# Worked Problems in Binding HypA: Substitutions in a Nanobody

A cysteine followed directly by two glycines marks the surface at issue here: a small sulfur-bearing side chain beside a stretch with almost no side chain at all. It belongs to HypA, a hydrogenase maturation factor that helps deliver nickel to the enzyme. The binder is a nanobody, a single antibody domain that mostly recognizes its target through three loops, CDR1 to CDR3.

Target, HypA: MHELGILMEIVKTVEKFAVENQVDKIETLVLQIGEISSVIPEYMKKVYPAAVEDTMLENAELEIEILPANGLCLDCGKEFHATVCGGICPDCGSRNMKLVSGRDFFIKEIVCT

Starting nanobody: QVQLQESGGGLVQAGGSLRLSCAASGRTDRINVMGWFRQAPGTEREFVAAIVLSGGRTYYADSVKGRFTISIDKAKNTVYLQMNSLKPEDTAVYYCAARVKRDSNPRYDYWGQGTQVTVSS

This is the structural model for those sequences.
């Protein structure tokens, strides 16, 4: 996964939003990154300054929140922390589950003045 | 990589206790969760207990809650499973497992060879 390329696409999205909404200054970019996302938060932080140089985000802070990988048991309806439980429902032992969070990333918030 | 070695299994009468140990070696610096699973003949492997290394938070299957306790000695990279009030239905091969940080799937990455626990009536 190319974190730099992902950040460059995020910059395009944020700048488009800023133009459309007549935003003067972007203070903080808040991302939510899934616990089992292919995006590595530590590397994202490392390359962030390069990605935002000469953009509206150049002086904006980056905040990262980690979303847990939660699963829903399709046999008993229990929502559980899938990574810790190894994909096995702790209540009924079923492996029939789906992830309900933790695989993707999102722009949570753009803090503006 | 990571190697996991279980010990402490054996034969015990119902109502008895056993303490399992799992020593981790190799590249242990990225391990973020360690856990125990078990498998009886003719069944699928089931979750027993886990501990999150960064905060010590523990998780238990309903079938063992209140009877089993997971703990860790971080200095030795060793996780323990204290099993009290054992029942014949606890008879299984017990596996230690470890999950590393930033694995892109919800499964454990490393597994021990297993240790047999047999609870007689």
């Amino acid at each position: 996964m190319h974190e730099l390329g992902i950040l460059m696409e995020i910059v395009k999205t944020v700048e488009k939003f800023a133009v459309e909404n007549q935003v003067d200054k972007i203070e903080t970019l808040v991302l939510q990154i899934g616990e089992i996302s292919s995006v590595i938060p530590e590397y994202m932080k490392k390359v962030y300054p390069a990605a935002v140089e000469d953009t509206m985000l150049e002086n904006a802070e980056l905040e990262i929140e980690i979303l847990p990988a939660n699963g829903l048991c399709l046999d008993c309806g229990k929502e559980f922390h899938a990574t810790v439980c190894g994909g096995i429902c702790p209540d009924c032992g079923s492996r029939n589950m789906k992830l309900v969070s933790g695989r993707d990333f999102f722009i949570k918030e753009i803090v503006c003045t | 990589q990571v190697q996991l070695q279980e010990s402490g299994g054996g034969l015990v009468q119902a109502g008895g206790s056993l303490r399992l140990s799992c020593a981790a070696s190799g590249r242990t610096d990225r391990i973020n969760v360690m856990g125990w699973f078990r498998q009886a003949p003719g069944t699928e492997r089931e979750f027993v207990a886990a501990i999150v290394l960064s905060g010590g938070r523990t998780y238990y299957a309903d079938s063992v809650k209140g009877r089993f306790t997971i703990s860790i000695d971080k200095a030795k990279n060793t996780v323990y499973l204290q099993m009290n009030s054992l029942k014949p239905e606890d008879t299984a091969v017990y596996y230690c497992a470890a999950r590393v940080k930033r694995d892109s799937n919800p499964r454990y990455d490393y597994w021990g060879q297993g240790t047999q626990v047999t609870v007689s009536s």

Both chains are numbered sequentially from their first residue, so antibody numbering schemes do not apply. The cysteine is the target's C85. Around it lie greasy residues such as V84 and I36, along with acidic ones such as E35 and E42. The shapes and the binding verdicts below all come out of computation; nobody has measured them.

The starting nanobody cannot be placed reliably on the target. Each problem changes a few binder residues in the best design so far and asks what happens to predicted binding.

## S104→G and Y108→R

Both positions are in CDR3. One substitution strips serine down to glycine, and the other swaps an aromatic tyrosine for a long, positively charged arginine. Does the pair help?

The candidate comes out behind in the prediction, and the best design so far stays as it is. Neither version settles into a reliable pose, so there are no trustworthy contacts to explain the drop.

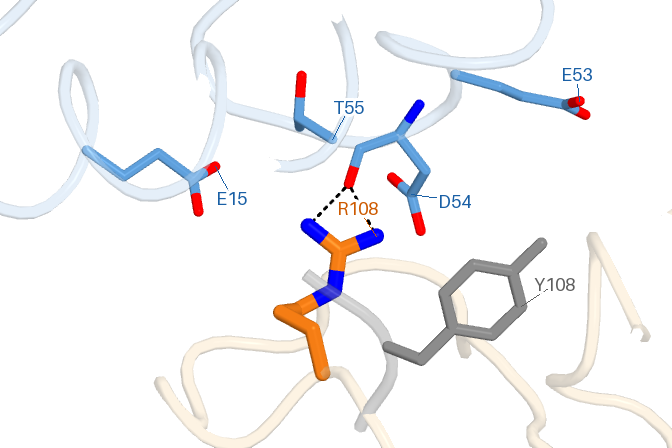
Close-up of Y108→R with the old binder laid onto the new pose: old side chain gray, new one orange, target residues E15, E53, D54 and T55 blue. These views use one predicted model apiece and draw its polar contacts as dashes; the description keeps to bonds found in a majority of the models.

## Y59→A, S104→F and Y108→R

Arginine at 108 returns, now with a bulky phenylalanine at 104 and, in CDR2, a tyrosine cut back to alanine. What does the trio do?

Computed binding goes down, and nothing is carried forward. Again neither binder has a dependable position on the target. The three effects cannot be separated, and the contacts offer no reason.

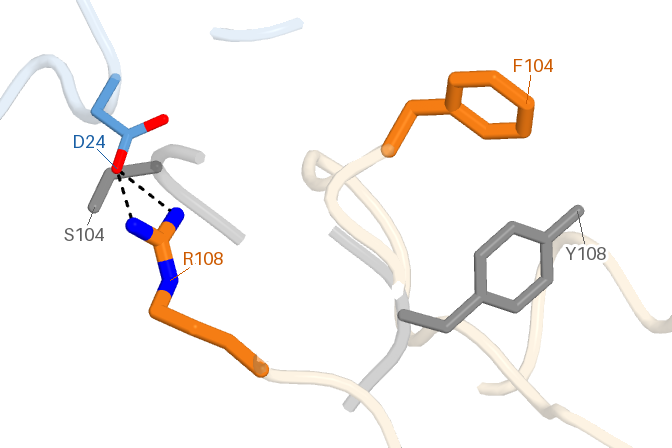
Close-up of Y108→R and S104→F with the old binder laid onto the new pose; target residue D24 is drawn.

## S104→Y and Y108→I

Here an aromatic ring is gained at 104 and another is lost at 108, where a greasy, branched isoleucine takes over. Is that a fair trade?

Predicted affinity holds about level, so the best design so far is kept. With no firm pose before or after, a near-tie says little about either side chain.

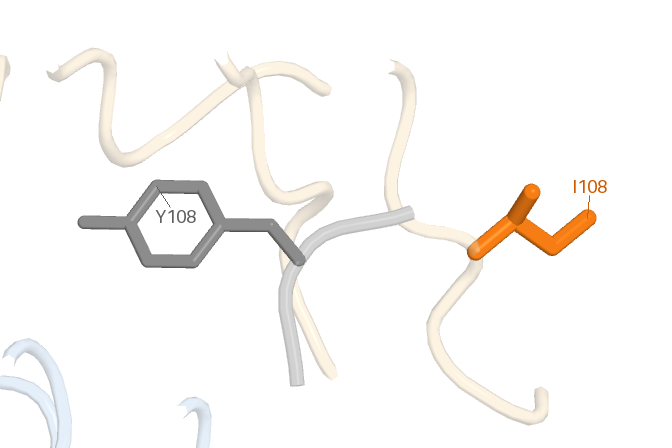
Close-up of Y108→I with the old binder laid onto the new pose; no target residue is close enough to be drawn.

## Y59→A, R102→I and Y108→R

CDR2 loses its tyrosine ring, while in CDR3 a positive charge disappears at 102 and another appears at 108. Does moving the charge pay?

It does not: the candidate comes out behind in the prediction and is set aside. The pose remains unsettled, so the result cannot be traced to a contact or to any one of the three substitutions.

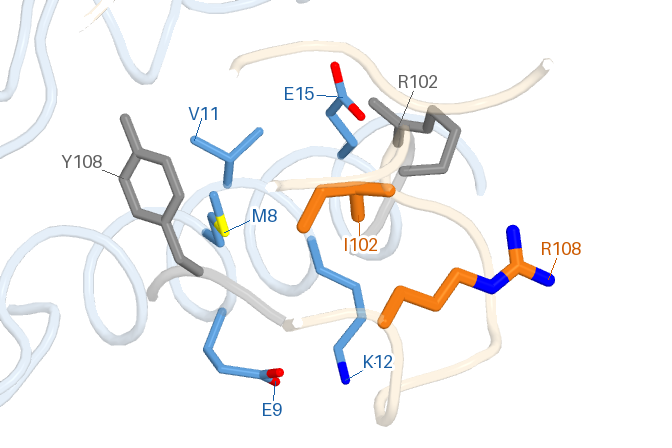
Close-up of R102→I and Y108→R with the old binder laid onto the new pose; target residues M8, E9, V11, K12 and E15 are drawn.

## R99→K and D103→S

At the start of CDR3, R99→K keeps the positive charge on a different side chain. Further along, D103→S removes a negative charge. Are these mild changes harmless?

Predicted affinity decreases, and the best design so far is unchanged. Neither binder is placed confidently, and the contacts leave the drop unexplained.

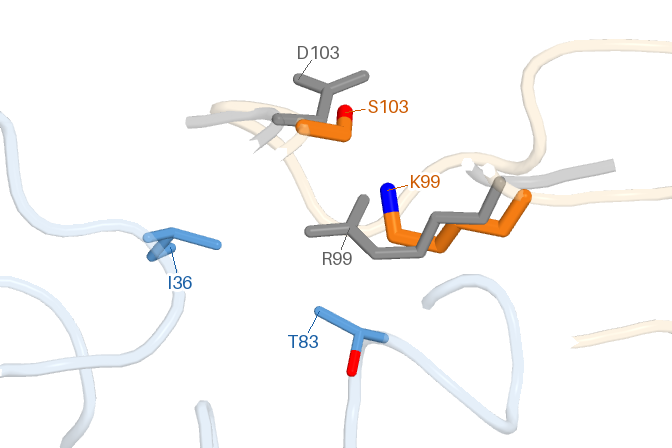
Close-up of R99→K and D103→S; target residues I36 and T83 are drawn.

## R102→H and S104→T

Now R102 becomes histidine, a smaller ring-shaped side chain that can still hydrogen-bond, and S104 gains one methyl group as threonine. Can two modest CDR3 substitutions matter?

Computed binding goes up by a large margin, and both are carried forward. The binder now has a definite predicted pose. H102 rests against the target's I40 and hydrogen-bonds to its E42. T104 sits against I36, and its backbone hydrogen-bonds to the target's R103. Histidine probably suits this spot because it offers both a ring for I40 and a polar group for E42, though the pair is not tested separately here.

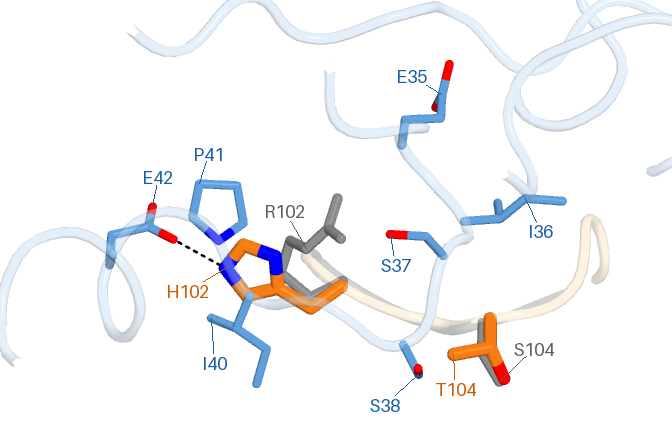
Close-up of R102→H and S104→T; target residues E35, I36, S37, S38, I40, P41 and E42 are drawn.

## Y59→D and Y108→F

In CDR2, a large aromatic side chain gives way to a short, negatively charged one. In CDR3, phenylalanine keeps the ring of Y108 but drops its hydroxyl. How much does this cost?

A great deal: the candidate comes out far behind in the prediction. In the best design so far, Y59 hydrogen-bonds to the target's H81 and covers H81 and V84. The side chain of Y108 hydrogen-bonds to the backbone of V84 and lies against V84 and G86. With both changed, no dependable pose remains. Either the aspartate's poor match to greasy V84 or the missing hydroxyl at 108 could be responsible.

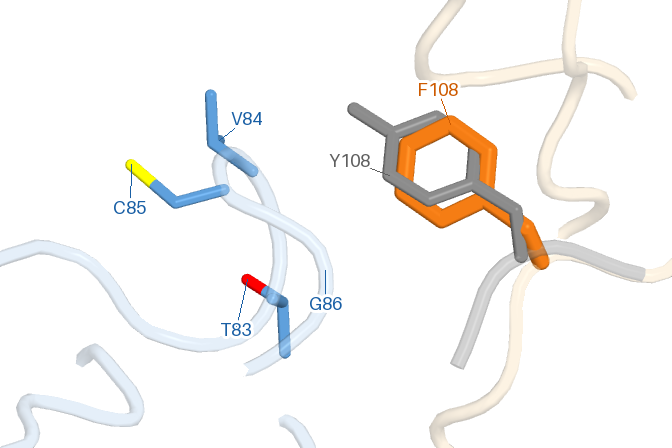
Close-up of Y108→F, the variant laid onto the earlier design's pose; target residues T83, V84, C85 and G86 are drawn.

## V33→Q and R99→Y

V33, in CDR1, becomes polar glutamine, and R99 trades its charge for an aromatic ring. Does the interface tolerate both?

Predicted affinity decreases sharply, and neither is kept. Beforehand, V33 touches the target's V84 and R99 lies against T83; afterwards the model finds no reliable placement. Glutamine is likely a weaker partner for greasy V84, but the share owed to R99→Y is unknown.

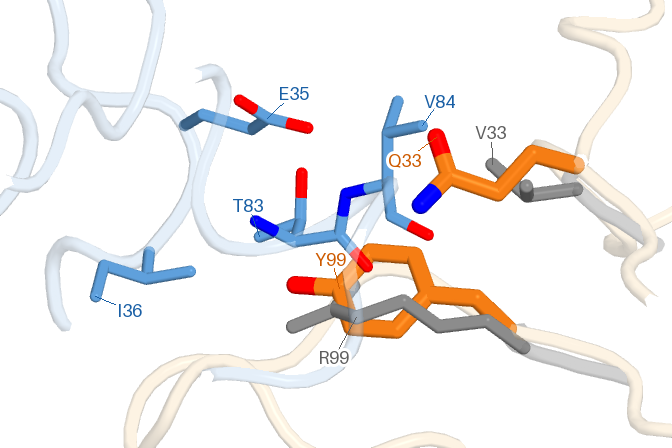
Close-up of R99→Y and V33→Q; target residues E35, I36, T83 and V84 are drawn.

## V33→Y and R107→S

Position 33 is changed again, this time to a tyrosine, which is larger and carries a hydroxyl. In CDR3, R107 shrinks to uncharged serine. Is the bigger side chain welcome?

The candidate comes out ahead in the prediction, and both substitutions join the best design so far. V33 met only the target's V84. Y33 touches E35, T83 and V84 and hydrogen-bonds to E35. Position 107 makes no lasting contact either way, and the backbone bond from T104 to the target's R103 is lost. The gain therefore probably comes from Y33, whose ring and hydroxyl suit this mixed patch, though the pair is not split.

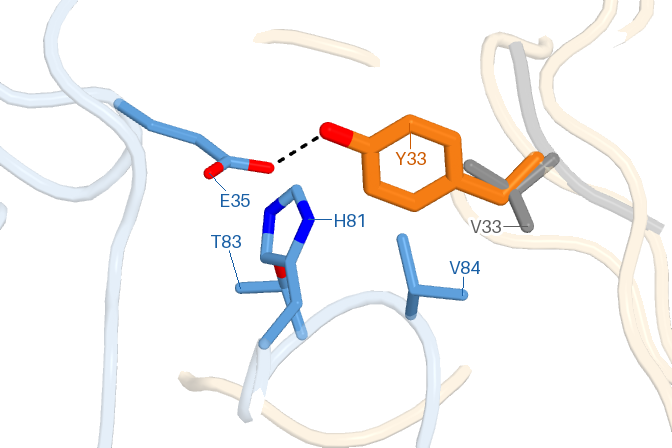
Close-up of V33→Y; target residues E35, H81, T83 and V84 are drawn.

## Y59→N and T104→N

Two asparagines arrive, one in CDR2 and one in CDR3. Both are polar, and the first is much smaller than the tyrosine it replaces. Can asparagine stand in at either place?

Computed binding goes down steeply, and the best design so far survives. Y59 had been bonding to the target's H81 and covering V84, while T104 rested against I36. The new binder has no trustworthy pose. Asparagine's polarity is probably a poor match for V84 and I36, but which substitution does more harm is unclear.

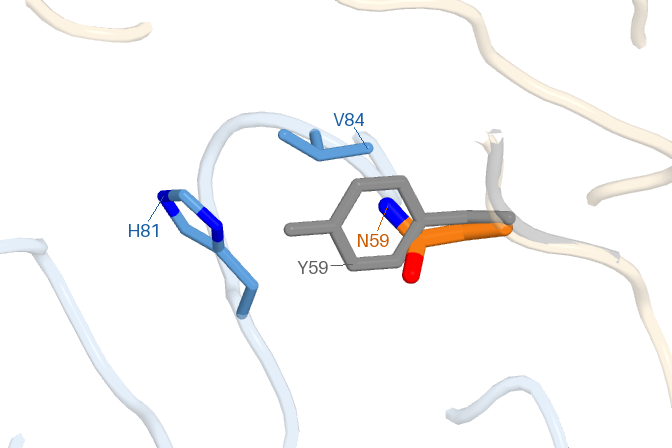
Close-up of Y59→N, the variant laid onto the earlier design's pose; target residues H81 and V84 are drawn.

## R99→I and T104→G

R99 swaps its charge for a greasy branch, and T104 loses its side chain altogether. Does the greasier, slimmer loop do better?

No, it falls far behind in the prediction. R99 had formed a salt bridge with the target's E35 while touching T83; I99 keeps only the T83 contact. G104 no longer holds I36, although the binder's P106 now reaches it. The lost charge pairing is a likely contributor, since isoleucine has no charge to offer E35, but the missing threonine may matter as well.

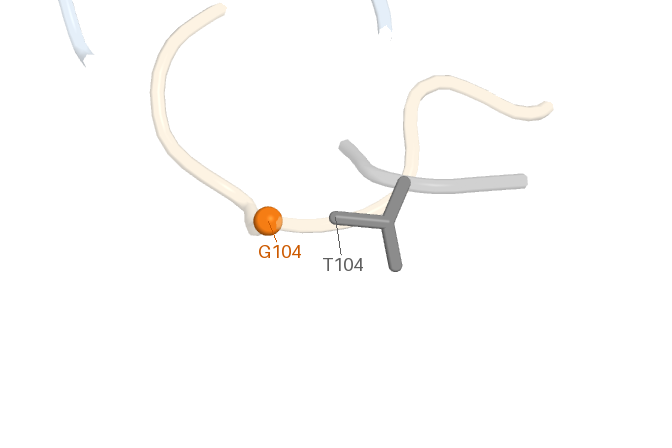
Close-up of T104→G with the old binder laid onto the new pose; no target residue is close enough to be drawn.

## Y33→N, R99→Y and P106→A

This candidate shortens Y33 in CDR1, places a ring at 99, and trims P106 to alanine in CDR3. What survives?

Very little, it seems: predicted affinity decreases by a wide margin. Before the change, Y33 bonds to the target's E35 and covers T83 and V84, R99 pairs with E35, and P106 lies against A82 and T83. Afterwards there is no dependable pose. Losing the ring at 33 and the charge at 99 probably both hurt, but three simultaneous substitutions hide their shares.

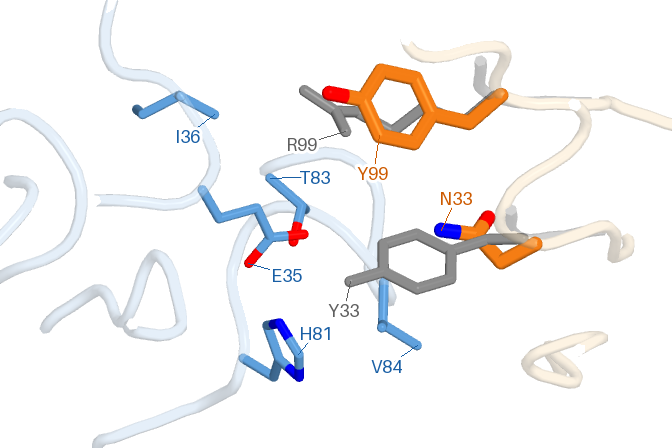
Close-up of Y33→N and R99→Y, the variant laid onto the earlier design's pose; target residues E35, I36, H81, T83 and V84 are drawn.

## R99→L, T104→A and P106→V

All three CDR3 substitutions leave small or medium-sized greasy side chains. Is greasiness enough?

The candidate ends up far behind in the prediction and is dropped. L99 still touches the target's T83 but cannot pair with E35. A104 only grazes I36, where T104 had made a proper contact. V106 keeps both of proline's neighbors, A82 and T83. Elsewhere, F37 lets go of C85 and H102 of I40. The contacts cast more suspicion on 99 and 104 than on 106, without proving the point.

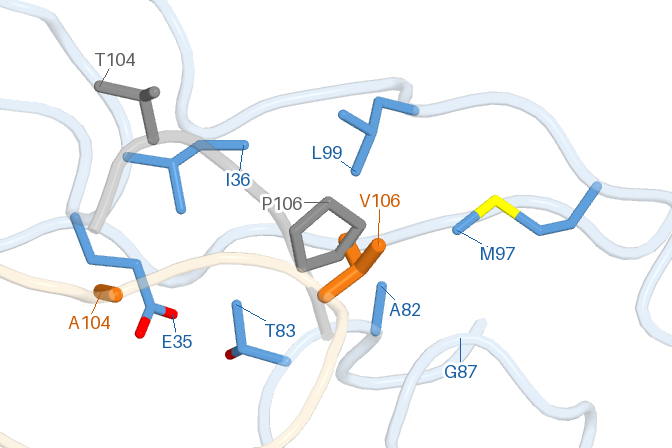
Close-up of P106→V and T104→A; target residues E35, I36, A82, T83, G87, M97 and L99 are drawn.

## Y33→M and Y108→E

Two tyrosines go: one becomes flexible, greasy methionine, the other negatively charged glutamate. Can the interface spare them?

Computed binding goes down heavily. Y33 had bonded to the target's E35 and covered T83 and V84; Y108 had bonded to the backbone of V84 and rested on V84 and G86. No reliable pose remains. A charged glutamate is probably a bad fit against greasy V84, yet methionine's loss of the hydroxyl could contribute too.

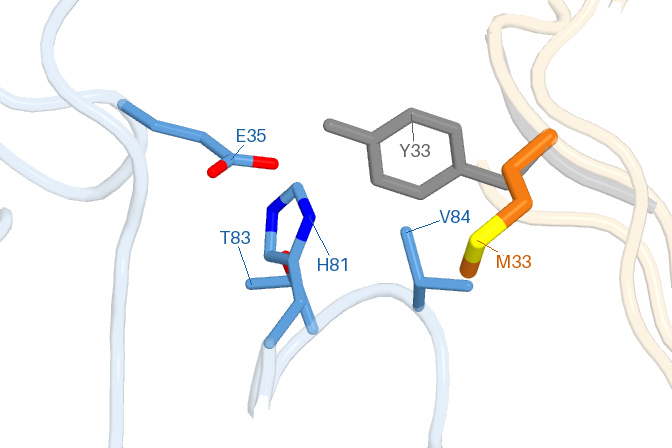
Close-up of Y33→M, the variant laid onto the earlier design's pose; target residues E35, H81, T83 and V84 are drawn.

## Y33→V, H102→R and S107→R

Each substitution restores a residue of the starting nanobody, leaving T104 as the only change from it. Is T104 enough by itself?

Apparently not, as the candidate comes out far behind in the prediction. V33 touches only the target's V84. R102 scarcely meets I40 and P41 and loses the hydrogen bond to E42. R107 finds no lasting partner, while A50 releases V84 and T104 releases I36. Arginine's charge might seem suited to acidic E42, but no such pairing appears. The losses at 33 and 102 probably both count.

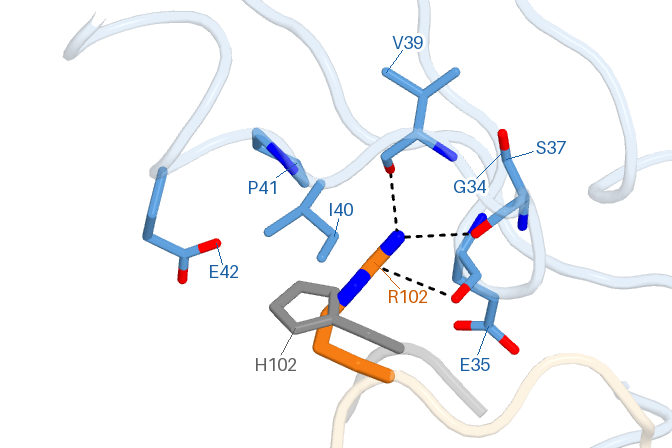
Close-up of H102→R; target residues G34, E35, S37, V39, I40, P41 and E42 are drawn.

## Y59→M and Y108→H

Methionine replaces the CDR2 tyrosine, keeping bulk without a ring or hydroxyl. Histidine replaces Y108 with a smaller, more polar ring. Are these near enough?

They are not: predicted affinity decreases by a large amount. The bonds from Y59 to the target's H81 and from Y108 to the backbone of V84 disappear along with the confident pose. Methionine cannot replace the hydroxyl's hydrogen bond, which may be part of the reason, but the two effects remain tangled.

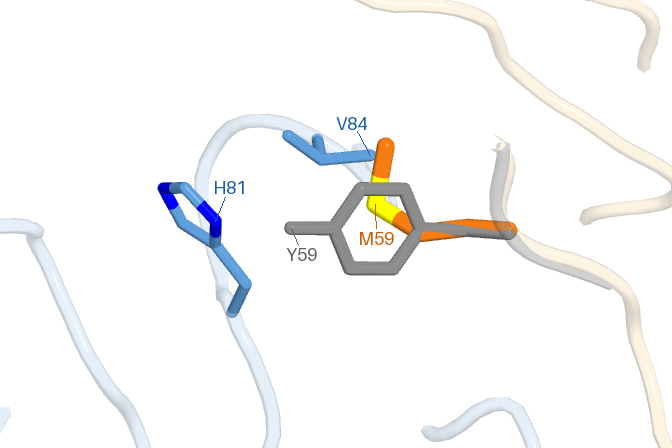
Close-up of Y59→M, the variant laid onto the earlier design's pose; target residues H81 and V84 are drawn.

## Y33→L, Y59→L and T104→L

Leucine goes in at one position in each of the three loops, removing three hydroxyls and two rings. Does a uniformly greasy set hold on?

The candidate drops far behind in the prediction, and the binder takes up a different pose. L33 touches only the target's T83, L59 merely brushes E35, H81 and T83, and L104 is left with a backbone-to-backbone hydrogen bond to the target's L99. Leucine's side chain cannot hydrogen-bond, which probably leaves E35 and H81 unsatisfied.

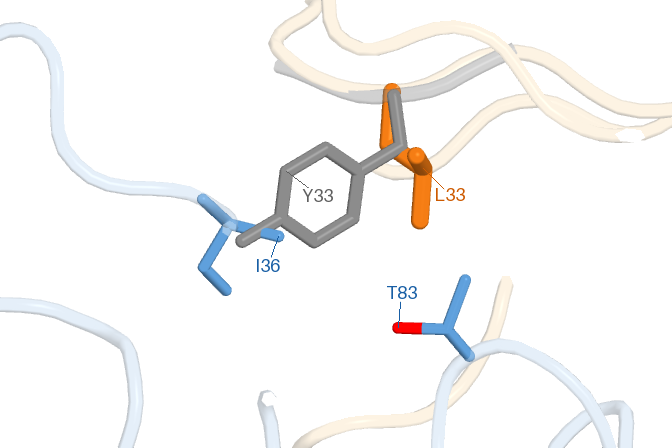
Close-up of Y33→L with the old binder laid onto the new pose; target residues I36 and T83 are drawn.

## Y33→W and P106→I

Tryptophan keeps an aromatic ring system at 33 but is bulkier than tyrosine. At 106, proline opens into isoleucine. Is more surface better?

Computed binding goes down by a large margin, and the reliable pose vanishes. The contacts lost include the bond from Y33 to the target's E35 and the hold of P106 on A82 and T83. Tryptophan may simply be too large for the space, but this pair alone cannot clear or convict P106→I.

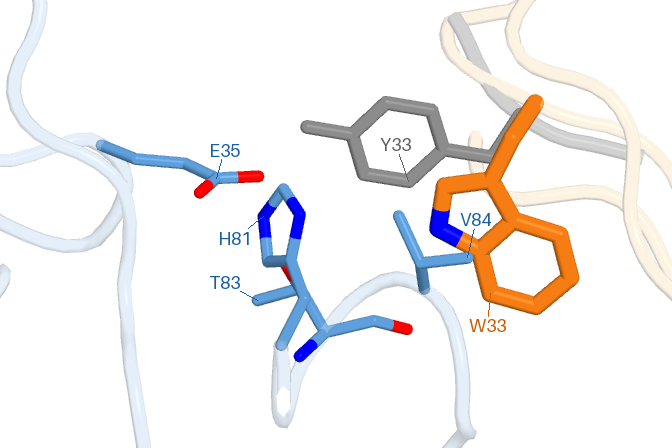
Close-up of Y33→W, the variant laid onto the earlier design's pose; target residues E35, H81, T83 and V84 are drawn.

## V100→L, D103→N and P106→I

Isoleucine at 106 comes back, this time with Y33 in place. V100 grows slightly, and D103 gives up its negative charge. Does the company matter?

This candidate comes out ahead in the prediction, and all three substitutions are carried forward. I106 touches the target's A82 and T83, as proline did, and adds G86. Position 100 has no steady contact before or after, and 103 only skims E35 and I36 in both versions. A50 loses its hold on V84. The wider reach of I106 is the clearest gain, and removing a negative charge near E35 may also help, but the three are not separated.

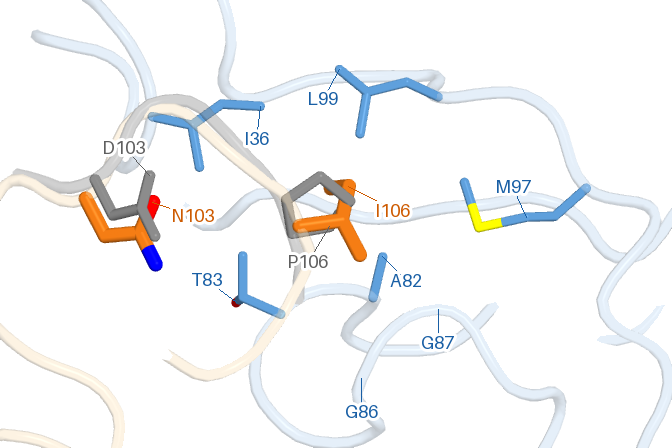
Close-up of P106→I and D103→N; target residues I36, A82, T83, G86, G87, M97 and L99 are drawn.

## The Finished Sequence

The last candidate is the overall best, and its predicted binding is far ahead of the starting nanobody's. It carries V33→Y, V100→L, R102→H, D103→N, S104→T, P106→I and R107→S.

Final nanobody: QVQLQESGGGLVQAGGSLRLSCAASGRTDRINYMGWFRQAPGTEREFVAAIVLSGGRTYYADSVKGRFTISIDKAKNTVYLQMNSLKPEDTAVYYCAARLKHNTNISYDYWGQGTQVTVSS

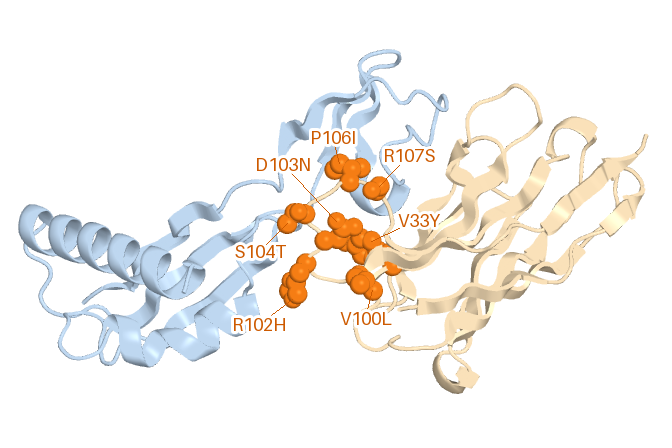
The whole final complex, target pale blue and binder pale orange, with the side chains that differ from the start as orange spheres.

## What This Target Wants from a Binder

The predictions favor tyrosine at three binder positions. Y33 serves the target's E35, T83 and V84; Y59 serves H81 and V84; Y108 serves V84 and G86. Each pairs a ring with a hydrogen bond. At 33, every alternative tried in a placed binder falls behind, including greasy, polar and larger aromatic ones. At 59, alanine, aspartate, asparagine, methionine and leucine all appear in losing candidates. At 108, arginine, phenylalanine, glutamate and histidine do too, while isoleucine merely ties in the unplaced starting design. Since these substitutions always came in company, the pattern is strong but not proof for any one of them.

In CDR3, the predictions favor H102 for I40 and E42, and a small side chain with some grease, T104, against I36. Glycine, alanine, asparagine and leucine at 104 all feature in losing sets. R99 is best left alone: lysine, tyrosine, isoleucine and leucine all sit in candidates that fall behind. Its salt bridge with E35 is absent from the final pose, however, where it only touches T83. Position 106 seems to want a compact greasy residue able to reach A82, T83 and G86, and isoleucine does so when Y33 is present.

The framework contributes as well, though no substitution tests it. F37 and F47 cover C85 and I88, with F37 also meeting G86 and F47 meeting P90. E44 forms a salt bridge with R95. Two spots look less comfortable: the binder's R45 lies near the target's R95, and its D62 near D91, in each case like charge beside like charge, even though both residues also make backbone hydrogen bonds.

What the predictions advise against is trading the tyrosines for side chains that lack either the ring or the hydroxyl, placing charge against V84, and assuming that grease alone will hold a surface that also asks for hydrogen bonds at E35, E42 and H81.